The target was a bacterial DUF2442 domain-containing protein: MFLHITAARYIDNYKVEVQFNNGRKGIADLAEVIKGPIFETLTDKNYFLLLKIDPDLETITWPNGIDIAPEYVYFQAFKNDPQLQDQFKTWGYVF

The starting antibody Fv, numbered sequentially along each chain, was: VH: QVQLVQSGAEVKKPGASVKVSCKASGYTITGSAMHWVRQAPGQGLEWMGYIRPAYGKAKYNEKFRGKATMTSDTSASTAYMELSSLRSDDTAVYYCARSTYGGLALDYWGQGTTVTVSS VL: DIVMTQSPSTLSASVGDRVTITCKASQDVYKSLAWYQQKPGKAPKLLISDANKLESGVPSRFSGSGSGTEFTLTISSLQPDDFATYFCQQYAFLPFTFGQGTKLEIK

The predicted pose of the binder on its target:
Amino acid sequence: MFLHITAARYIDNYKVEVQFNNGRKGIADLAEVIKGPIFETLTDKNYFLLLKIDPDLETITWPNGIDIAPEYVYFQAFKNDPQLQDQFKTWGYVF
Amino acid sequence: QVQLVQSGAEVKKPGASVKVSCKASGYTITGSAMHWVRQAPGQGLEWMGYIRPAYGKAKYNEKFRGKATMTSDTSASTAYMELSSLRSDDTAVYYCARSTYGGLALDYWGQGTTVTVSS
Amino acid sequence: DIVMTQSPSTLSASVGDRVTITCKASQDVYKSLAWYQQKPGKAPKLLISDANKLESGVPSRFSGSGSGTEFTLTISSLQPDDFATYFCQQYAFLPFTFGQGTKLEIK
């Protein structure tokens, strides 16, 4: 089953509360990815707040079409869950 | 170094279709978006949409929905745009252009493909 | 759709001149504004992203400024290689839109 995000809500700073199609709910801190030079356009919090769930991609998107993979958001939400570490290695987010 | 090489010029009759290719080298296309931009003779630039090769999904300018179909083949590092039901006002140069992940300015462009539609 | 309006449409100038080109957006596009240079028969070339970030390999005589709805591209001392058409483009909201272009001609 492909992972997708079913709901998202802005918390503060660059944190988003998310719900996944597997029933899990968590808070993803996106600060590291959006503060890099690649995501510079999202650093304006007034623009960051405009995030939505794209109904086709079923993940977080911004009005310019930037999206974040559901797997990366899942990793950020649950990075310390010992039961998920093999999955995160498979996705390439951990060593 | 990043390079985008497009397929050659096409001459088509009204009602035909055309598929333009854009082969990428010097980077991995699944980390980026590939955009298509058209320029009619003597005219400005018009954004048509992009494909995300990582998802195999495209977002279209609504003006081109149903006219353009954007696809990709990640194993061939190639993006495609097909134009259907060609009309004379589809005559233009069609560019592929890359945006980096996150910054959606178009930093590398293909050389362009001229599509001429005439009876 | 966000309308991007450039002025002037054509600009005549001499080598060594300081030139400015303006771009107005019909609504707030934040800093998501790029400038491109295009020569006849060639693809556009990205000069500036995020309103004021000079792209690698672009001469420092090019600069950009602005945010929101008004933006400028400045060439501090015009060189022969700079005679071209210049486009602005917003990428804050889909669909992305370009200005109509400014043709910079030798006087």

Every structure, and every gain, loss or lack of change in binding, was computed rather than measured.

In the first trial, light F93I lowered predicted affinity. Light Phe93, in CDR-L3, had rested against target Tyr47 and Pro63, whereas isoleucine only grazed Pro63 and Asn64. A broad ring probably spanned this patch better than a short, branched side chain. The starting design remained the reference, the best so far, from which each trial was made and against which it was judged.

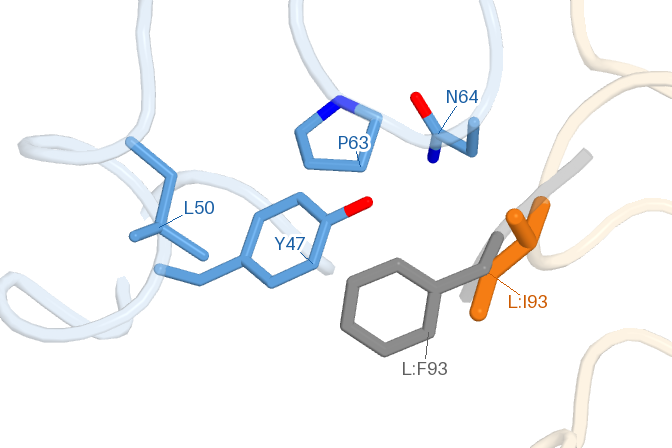
Light F93I is shown with target Tyr47, Leu50, Pro63 and Asn64, with the old side chain gray, the new one orange and the target residues blue. Only one of the repeated predictions is pictured each time, with dashes for its possible hydrogen bonds; some don't hold up in repeat predictions, and the text doesn't count them.

Trial 2, light S32L, improved predicted binding. In CDR-L1, serine had hardly reached target Thr41, while leucine packed against both Thr41 and Tyr47, plausibly filling a gap with nonpolar surface. Heavy Tyr50 and Gly102 gained hydrogen bonds to the target backbone, although heavy Tyr55 let go of target Asp67. This variant became the reference.

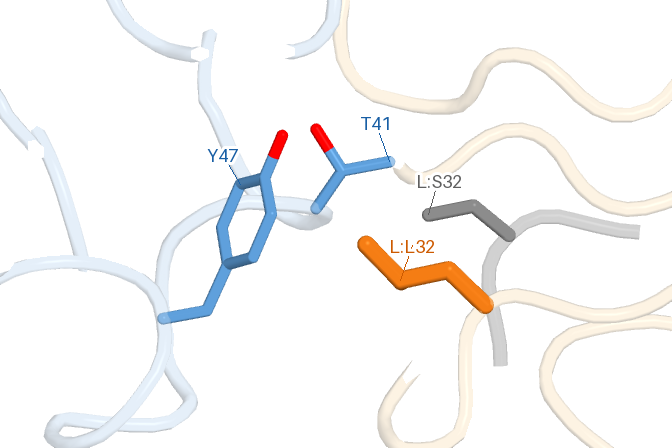
Light S32L is shown with target Thr41 and Tyr47.

Heavy G102Y, in trial 3, was predicted to be damaging. This CDR-H3 glycine had made backbone hydrogen bonds to target Pro37, Ile38 and Thr41. Tyrosine kept a bond only to Thr41 and lay against Ile38 and Phe39, while heavy Tyr101 lost its contact with Ile38. The added packing apparently did not repay those losses.

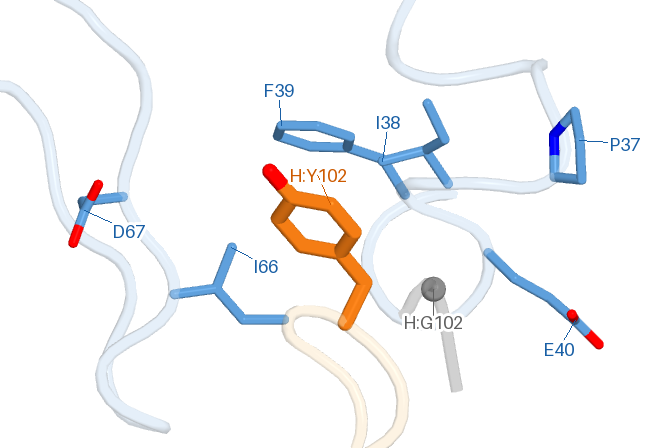
Heavy G102Y is shown with target Pro37, Ile38, Phe39 and nearby residues.

In trial 4, light F96S gave a poorer predicted binder. The CDR-L3 phenylalanine had leaned on target Asn64, and serine made no lasting contact. Heavy Tyr50 also lost its hydrogen bond to that residue's backbone, suggesting that the ring helped to seat the target loop.

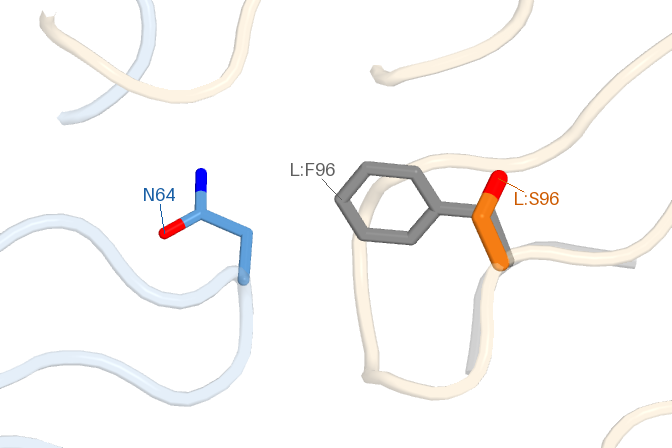
Light F96S is shown with target Asn64.

Trial 5 combined heavy G102I + light L32W + light F93W, and predicted binding was essentially unchanged. In a shifted pose, heavy Ile102 traded the glycine's backbone bonds for packing against target Gly65 and Ile66. Light Trp32 met target Glu40 and Thr41, leaving Tyr47, which light Trp93 covered along with Leu50 and Pro63. Gains and losses may have cancelled, and the reference stayed.

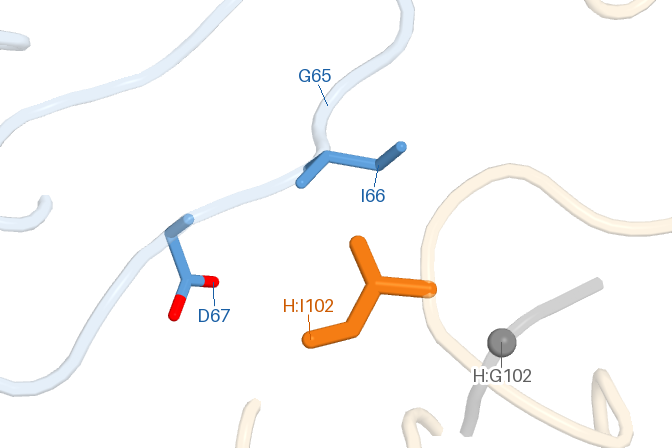
Heavy G102I is shown with target Gly65, Ile66 and Asp67, with the old binder laid onto the new pose.

With light Y91G + light A92V + light L94M, in trial 6, predicted affinity was far lower. In the reference, light Tyr91 touched target Thr41, while the backbones of light Ala92 and Leu94 bonded to the target loop at Asn64 and Pro63. The variant could not be placed reliably on the target, and no single CDR-L3 substitution could be blamed.

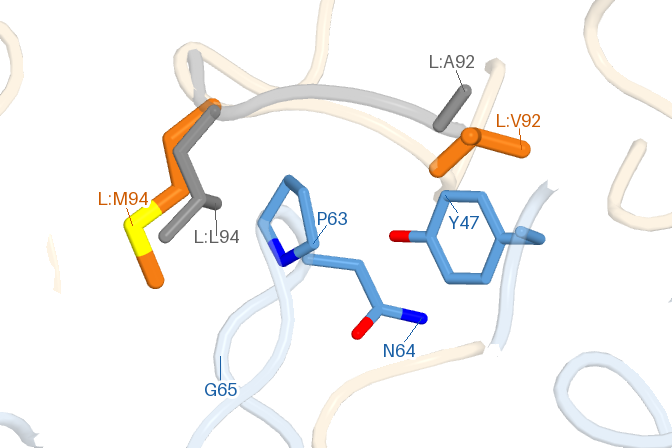
Light A92V and light L94M are shown with target Tyr47, Pro63, Asn64 and Gly65.

Trial 7, heavy R52F + heavy Y101W + light L32Y, was predicted to be tolerated, without displacing the reference. Heavy Arg52 had only brushed target Ile66. Its replacement reached Ile38, while the ring at heavy position 101 moved from Ile38 to Pro37. Light Tyr32 kept leucine's packing partners and added hydrogen bonds to target Asp44 and the Thr41 backbone. Lost contacts at heavy Gly102 and Leu104 may have offset these gains.

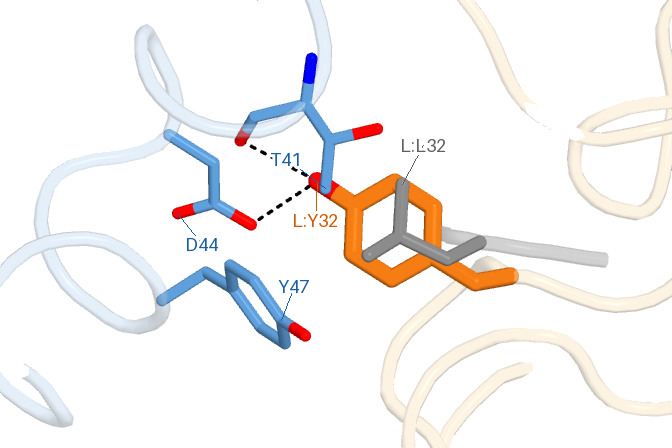
Light L32Y is shown with target Thr41, Asp44 and Tyr47.

Light F96Y reduced predicted binding in trial 8. The ring still lay against target Asn64, and tyrosine added a hydrogen bond to its backbone, but heavy Tyr50 lost its own bond there. The new hydroxyl may simply have displaced an existing partner while being costly to strip of water.

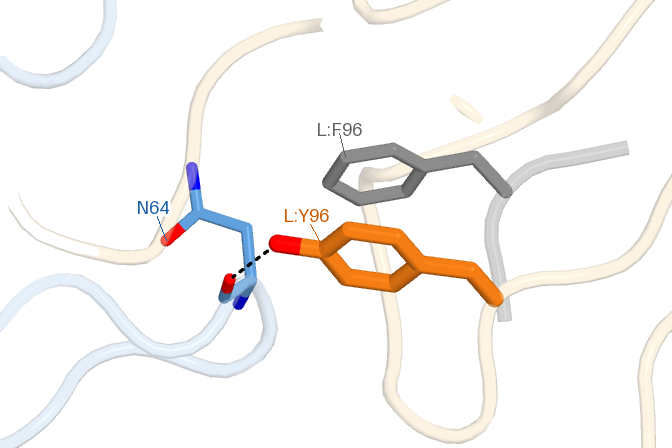
Light F96Y is shown with target Asn64.

In trial 9, heavy Y101I + light L32T + light Y91K made a much poorer predicted binder. The original side chains had together covered target Ile38, Thr41 and Tyr47. Reducing that surface and adding a charge could have been responsible, but no dependable pose emerged to show how.

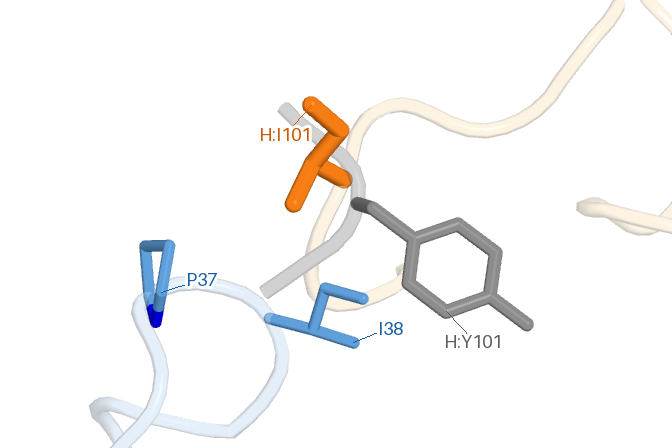
Heavy Y101I is shown with target Pro37 and Ile38.

Trial 10, light Y30T, sharply lowered predicted affinity. The CDR-L1 tyrosine had stretched across the helical target residues Asn46, Tyr47 and Leu50, whereas threonine only skimmed Asp44 and Tyr47. The pose moved, and CDR-H3 lost contacts with target Ile38 and Thr41, so the ring probably helped to position the whole Fv.

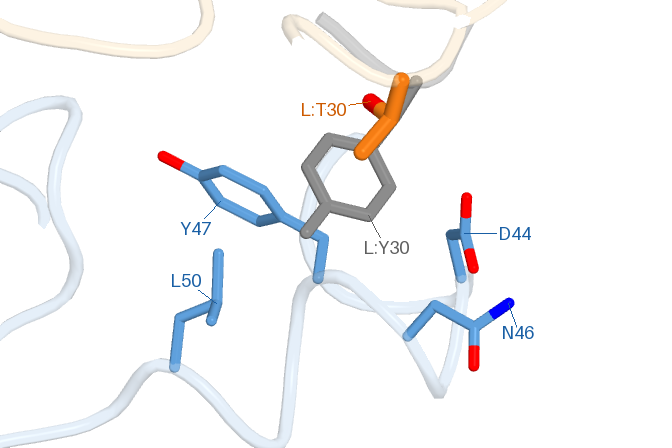
Light Y30T is shown with target Asp44, Asn46, Tyr47 and Leu50.

Light A92L, in trial 11, was predicted to be severely damaging. The alanine's backbone had formed hydrogen bonds with target Tyr47 and Asn64, and with leucine the complex had no well-defined arrangement. So close a backbone approach probably left little room for a larger side chain.

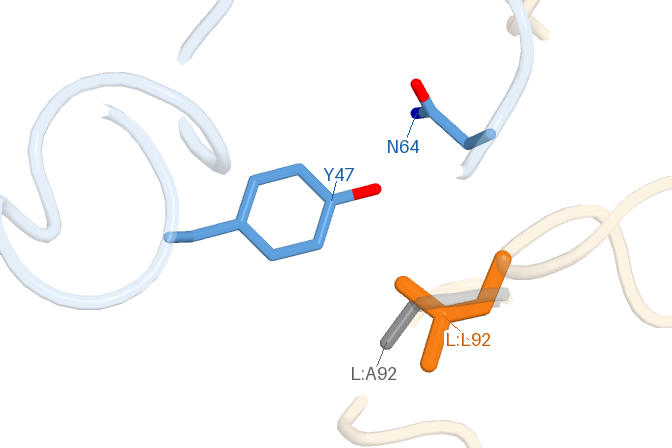
Light A92L is shown with target Tyr47 and Asn64.

In trial 12, light L94G greatly reduced predicted binding. Leucine had packed against target Asn64 and made a backbone hydrogen bond to Pro63. Glycine scarcely met Pro63, and the pose shifted. Although glycine could in principle make the same bond, a side chain may have been needed to hold this stretch of CDR-L3 in place.

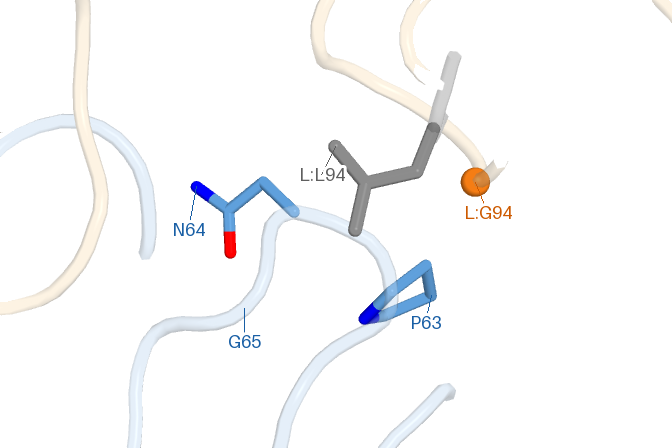
Light L94G is shown with target Pro63, Asn64 and Gly65.

Trial 13 introduced light Y91R, and predicted affinity was much lower. Tyrosine's packing against target Thr41 gave way to a glancing contact with Asn64. The binder shifted, and heavy Gly102 lost backbone bonds to target Ile38 and Thr41. A flexible, charged side chain seemed ill suited to the space the ring had filled.

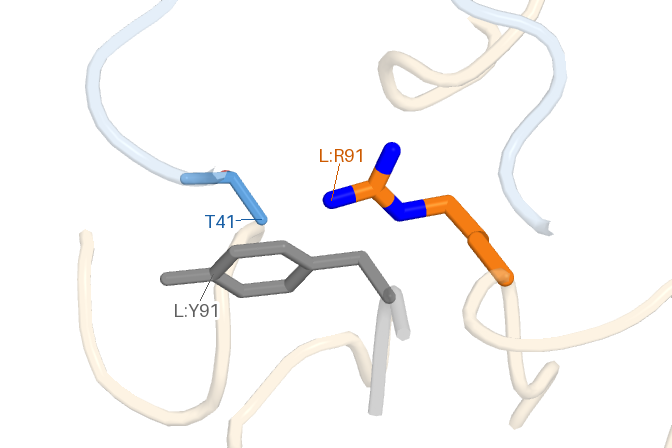
Light Y91R is shown with target Thr41.

Heavy K57I, in trial 14, was predicted to be advantageous. The CDR-H2 lysine had rested on target Leu57, which isoleucine touched only lightly. Light Lys53 gained a salt bridge to target Glu40, but that bridge had also appeared in poorer variants, so the contacts did not clearly explain the gain. The substitution joined light S32L in the reference.

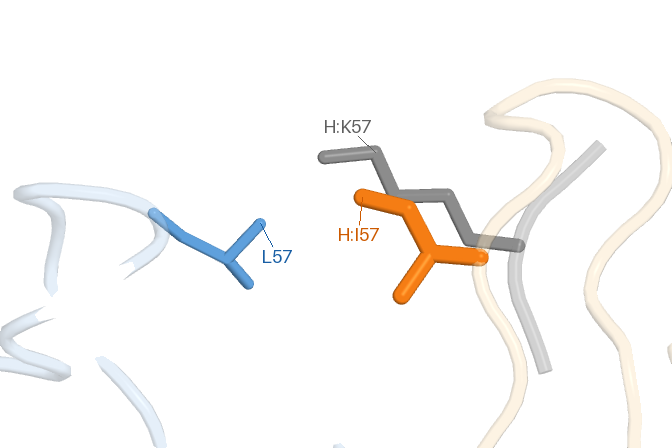
Heavy K57I is shown with target Leu57.

In trial 15, light Y91V gave a poorer predicted binder. Valine lost the packing against target Thr41 and only grazed Asn64. As with arginine, the likely cost was the missing ring, which a small nonpolar side chain could not replace.

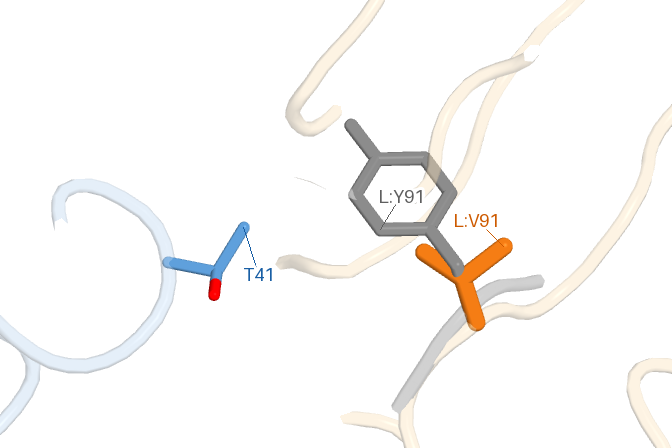
Light Y91V is shown with target Thr41.

Trial 16 made light A92L on the updated reference, and predicted binding was greatly reduced. Alanine's backbone had again been bonded to target Tyr47 and Asn64, and the leucine variant again could not be placed with confidence, consistent with crowding.

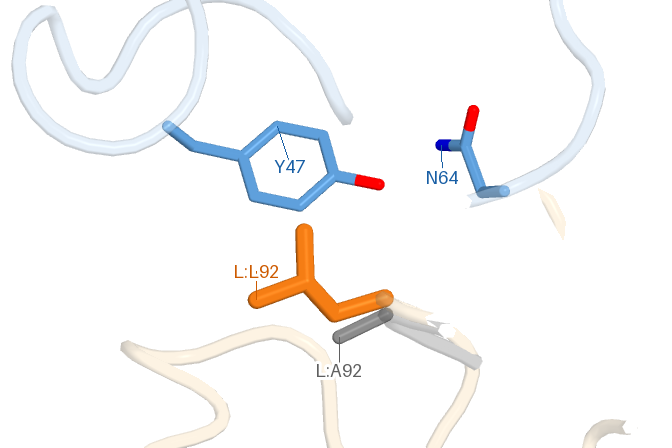
Light A92L is shown with target Tyr47 and Asn64, with the variant laid onto the earlier design's pose.

With heavy K59Q + light D50Y + light A92I, in trial 17, predicted affinity was far lower. The substitutions removed both a salt-bridge partner for target Asp54 and a like charge near target Glu40, and no reliable pose resulted. Bulk at light position 92 was a reasonable suspect, given the leucine results, but was not isolated here.

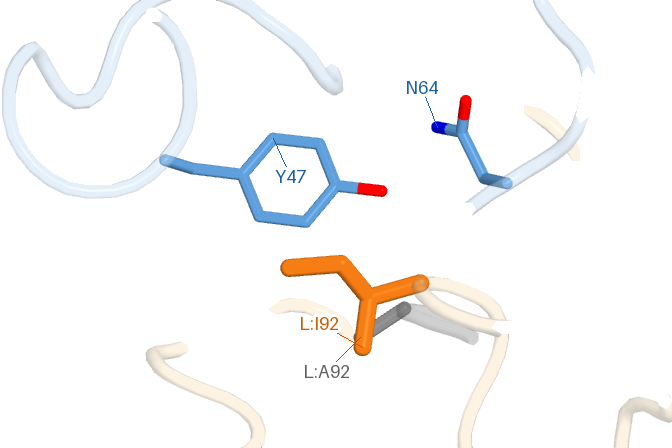
Light A92I is shown with target Tyr47 and Asn64, with the variant laid onto the earlier design's pose.

Trial 18, heavy G103H + light Y30F + light L94I, gave higher predicted affinity. Heavy His103 packed against target Thr41, which glycine had hardly reached. Light Phe30 still covered target Asn46, Tyr47 and Leu50, and light Ile94 preserved the backbone bond to Pro63 and the contact with Asn64. The histidine contact was the visible difference, but credit belonged to the combination, which became the reference.

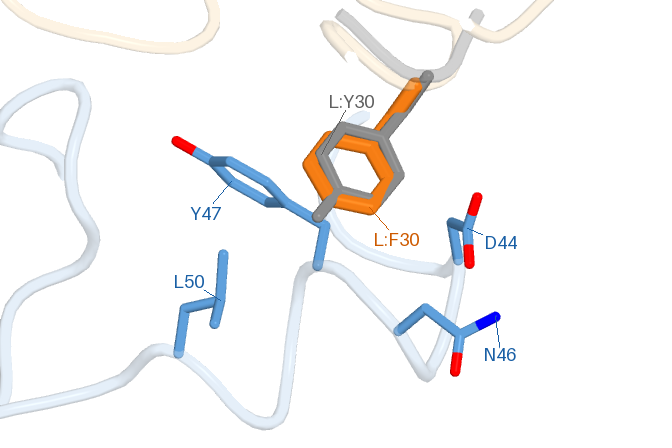
Light Y30F is shown with target Asp44, Asn46, Tyr47 and Leu50.

That variant was the best of the series, a far better predicted binder than the start, with a confidently modelled interface. It carried heavy K57I + heavy G103H + light Y30F + light S32L + light L94I.

Its sequence was: VH: QVQLVQSGAEVKKPGASVKVSCKASGYTITGSAMHWVRQAPGQGLEWMGYIRPAYGIAKYNEKFRGKATMTSDTSASTAYMELSSLRSDDTAVYYCARSTYGHLALDYWGQGTTVTVSS VL: DIVMTQSPSTLSASVGDRVTITCKASQDVFKLLAWYQQKPGKAPKLLISDANKLESGVPSRFSGSGSGTEFTLTISSLQPDDFATYFCQQYAFIPFTFGQGTKLEIK

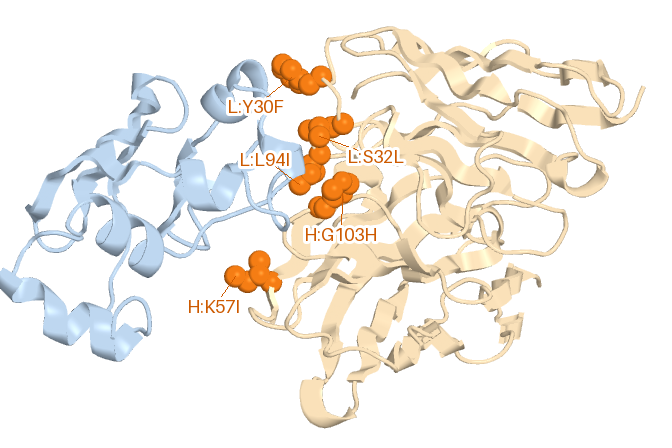
The whole final complex is shown with the target pale blue, the binder pale orange and the side chains that differ from the start as orange spheres.

For this target, the predictions favored a CDR-L3 fitted closely to the loop at target Pro63 and Asn64. That meant a small alanine at light position 92, leucine or isoleucine at 94, tyrosine at 91, and phenylalanine at 93 and 96. Against the helical surface around target Thr41 and Tyr47, they favored an aromatic ring at light position 30 and leucine at 32, where larger rings were tolerated in combinations.

On the heavy chain, they favored isoleucine over lysine at 57 and glycine over tyrosine at 102. In the best design, heavy Tyr101, His103 and Leu104 supplied further packing, while heavy Arg52, heavy Lys59 and light Lys53 paired with target Asp67, Asp54 and Glu40, respectively. The predictions argued against adding a hydroxyl at light position 96 or removing the rings at light 91, 93 and 96, and most strongly against bulk at light 92, arginine at light 91, glycine at light 94 and loss of the ring at light 30.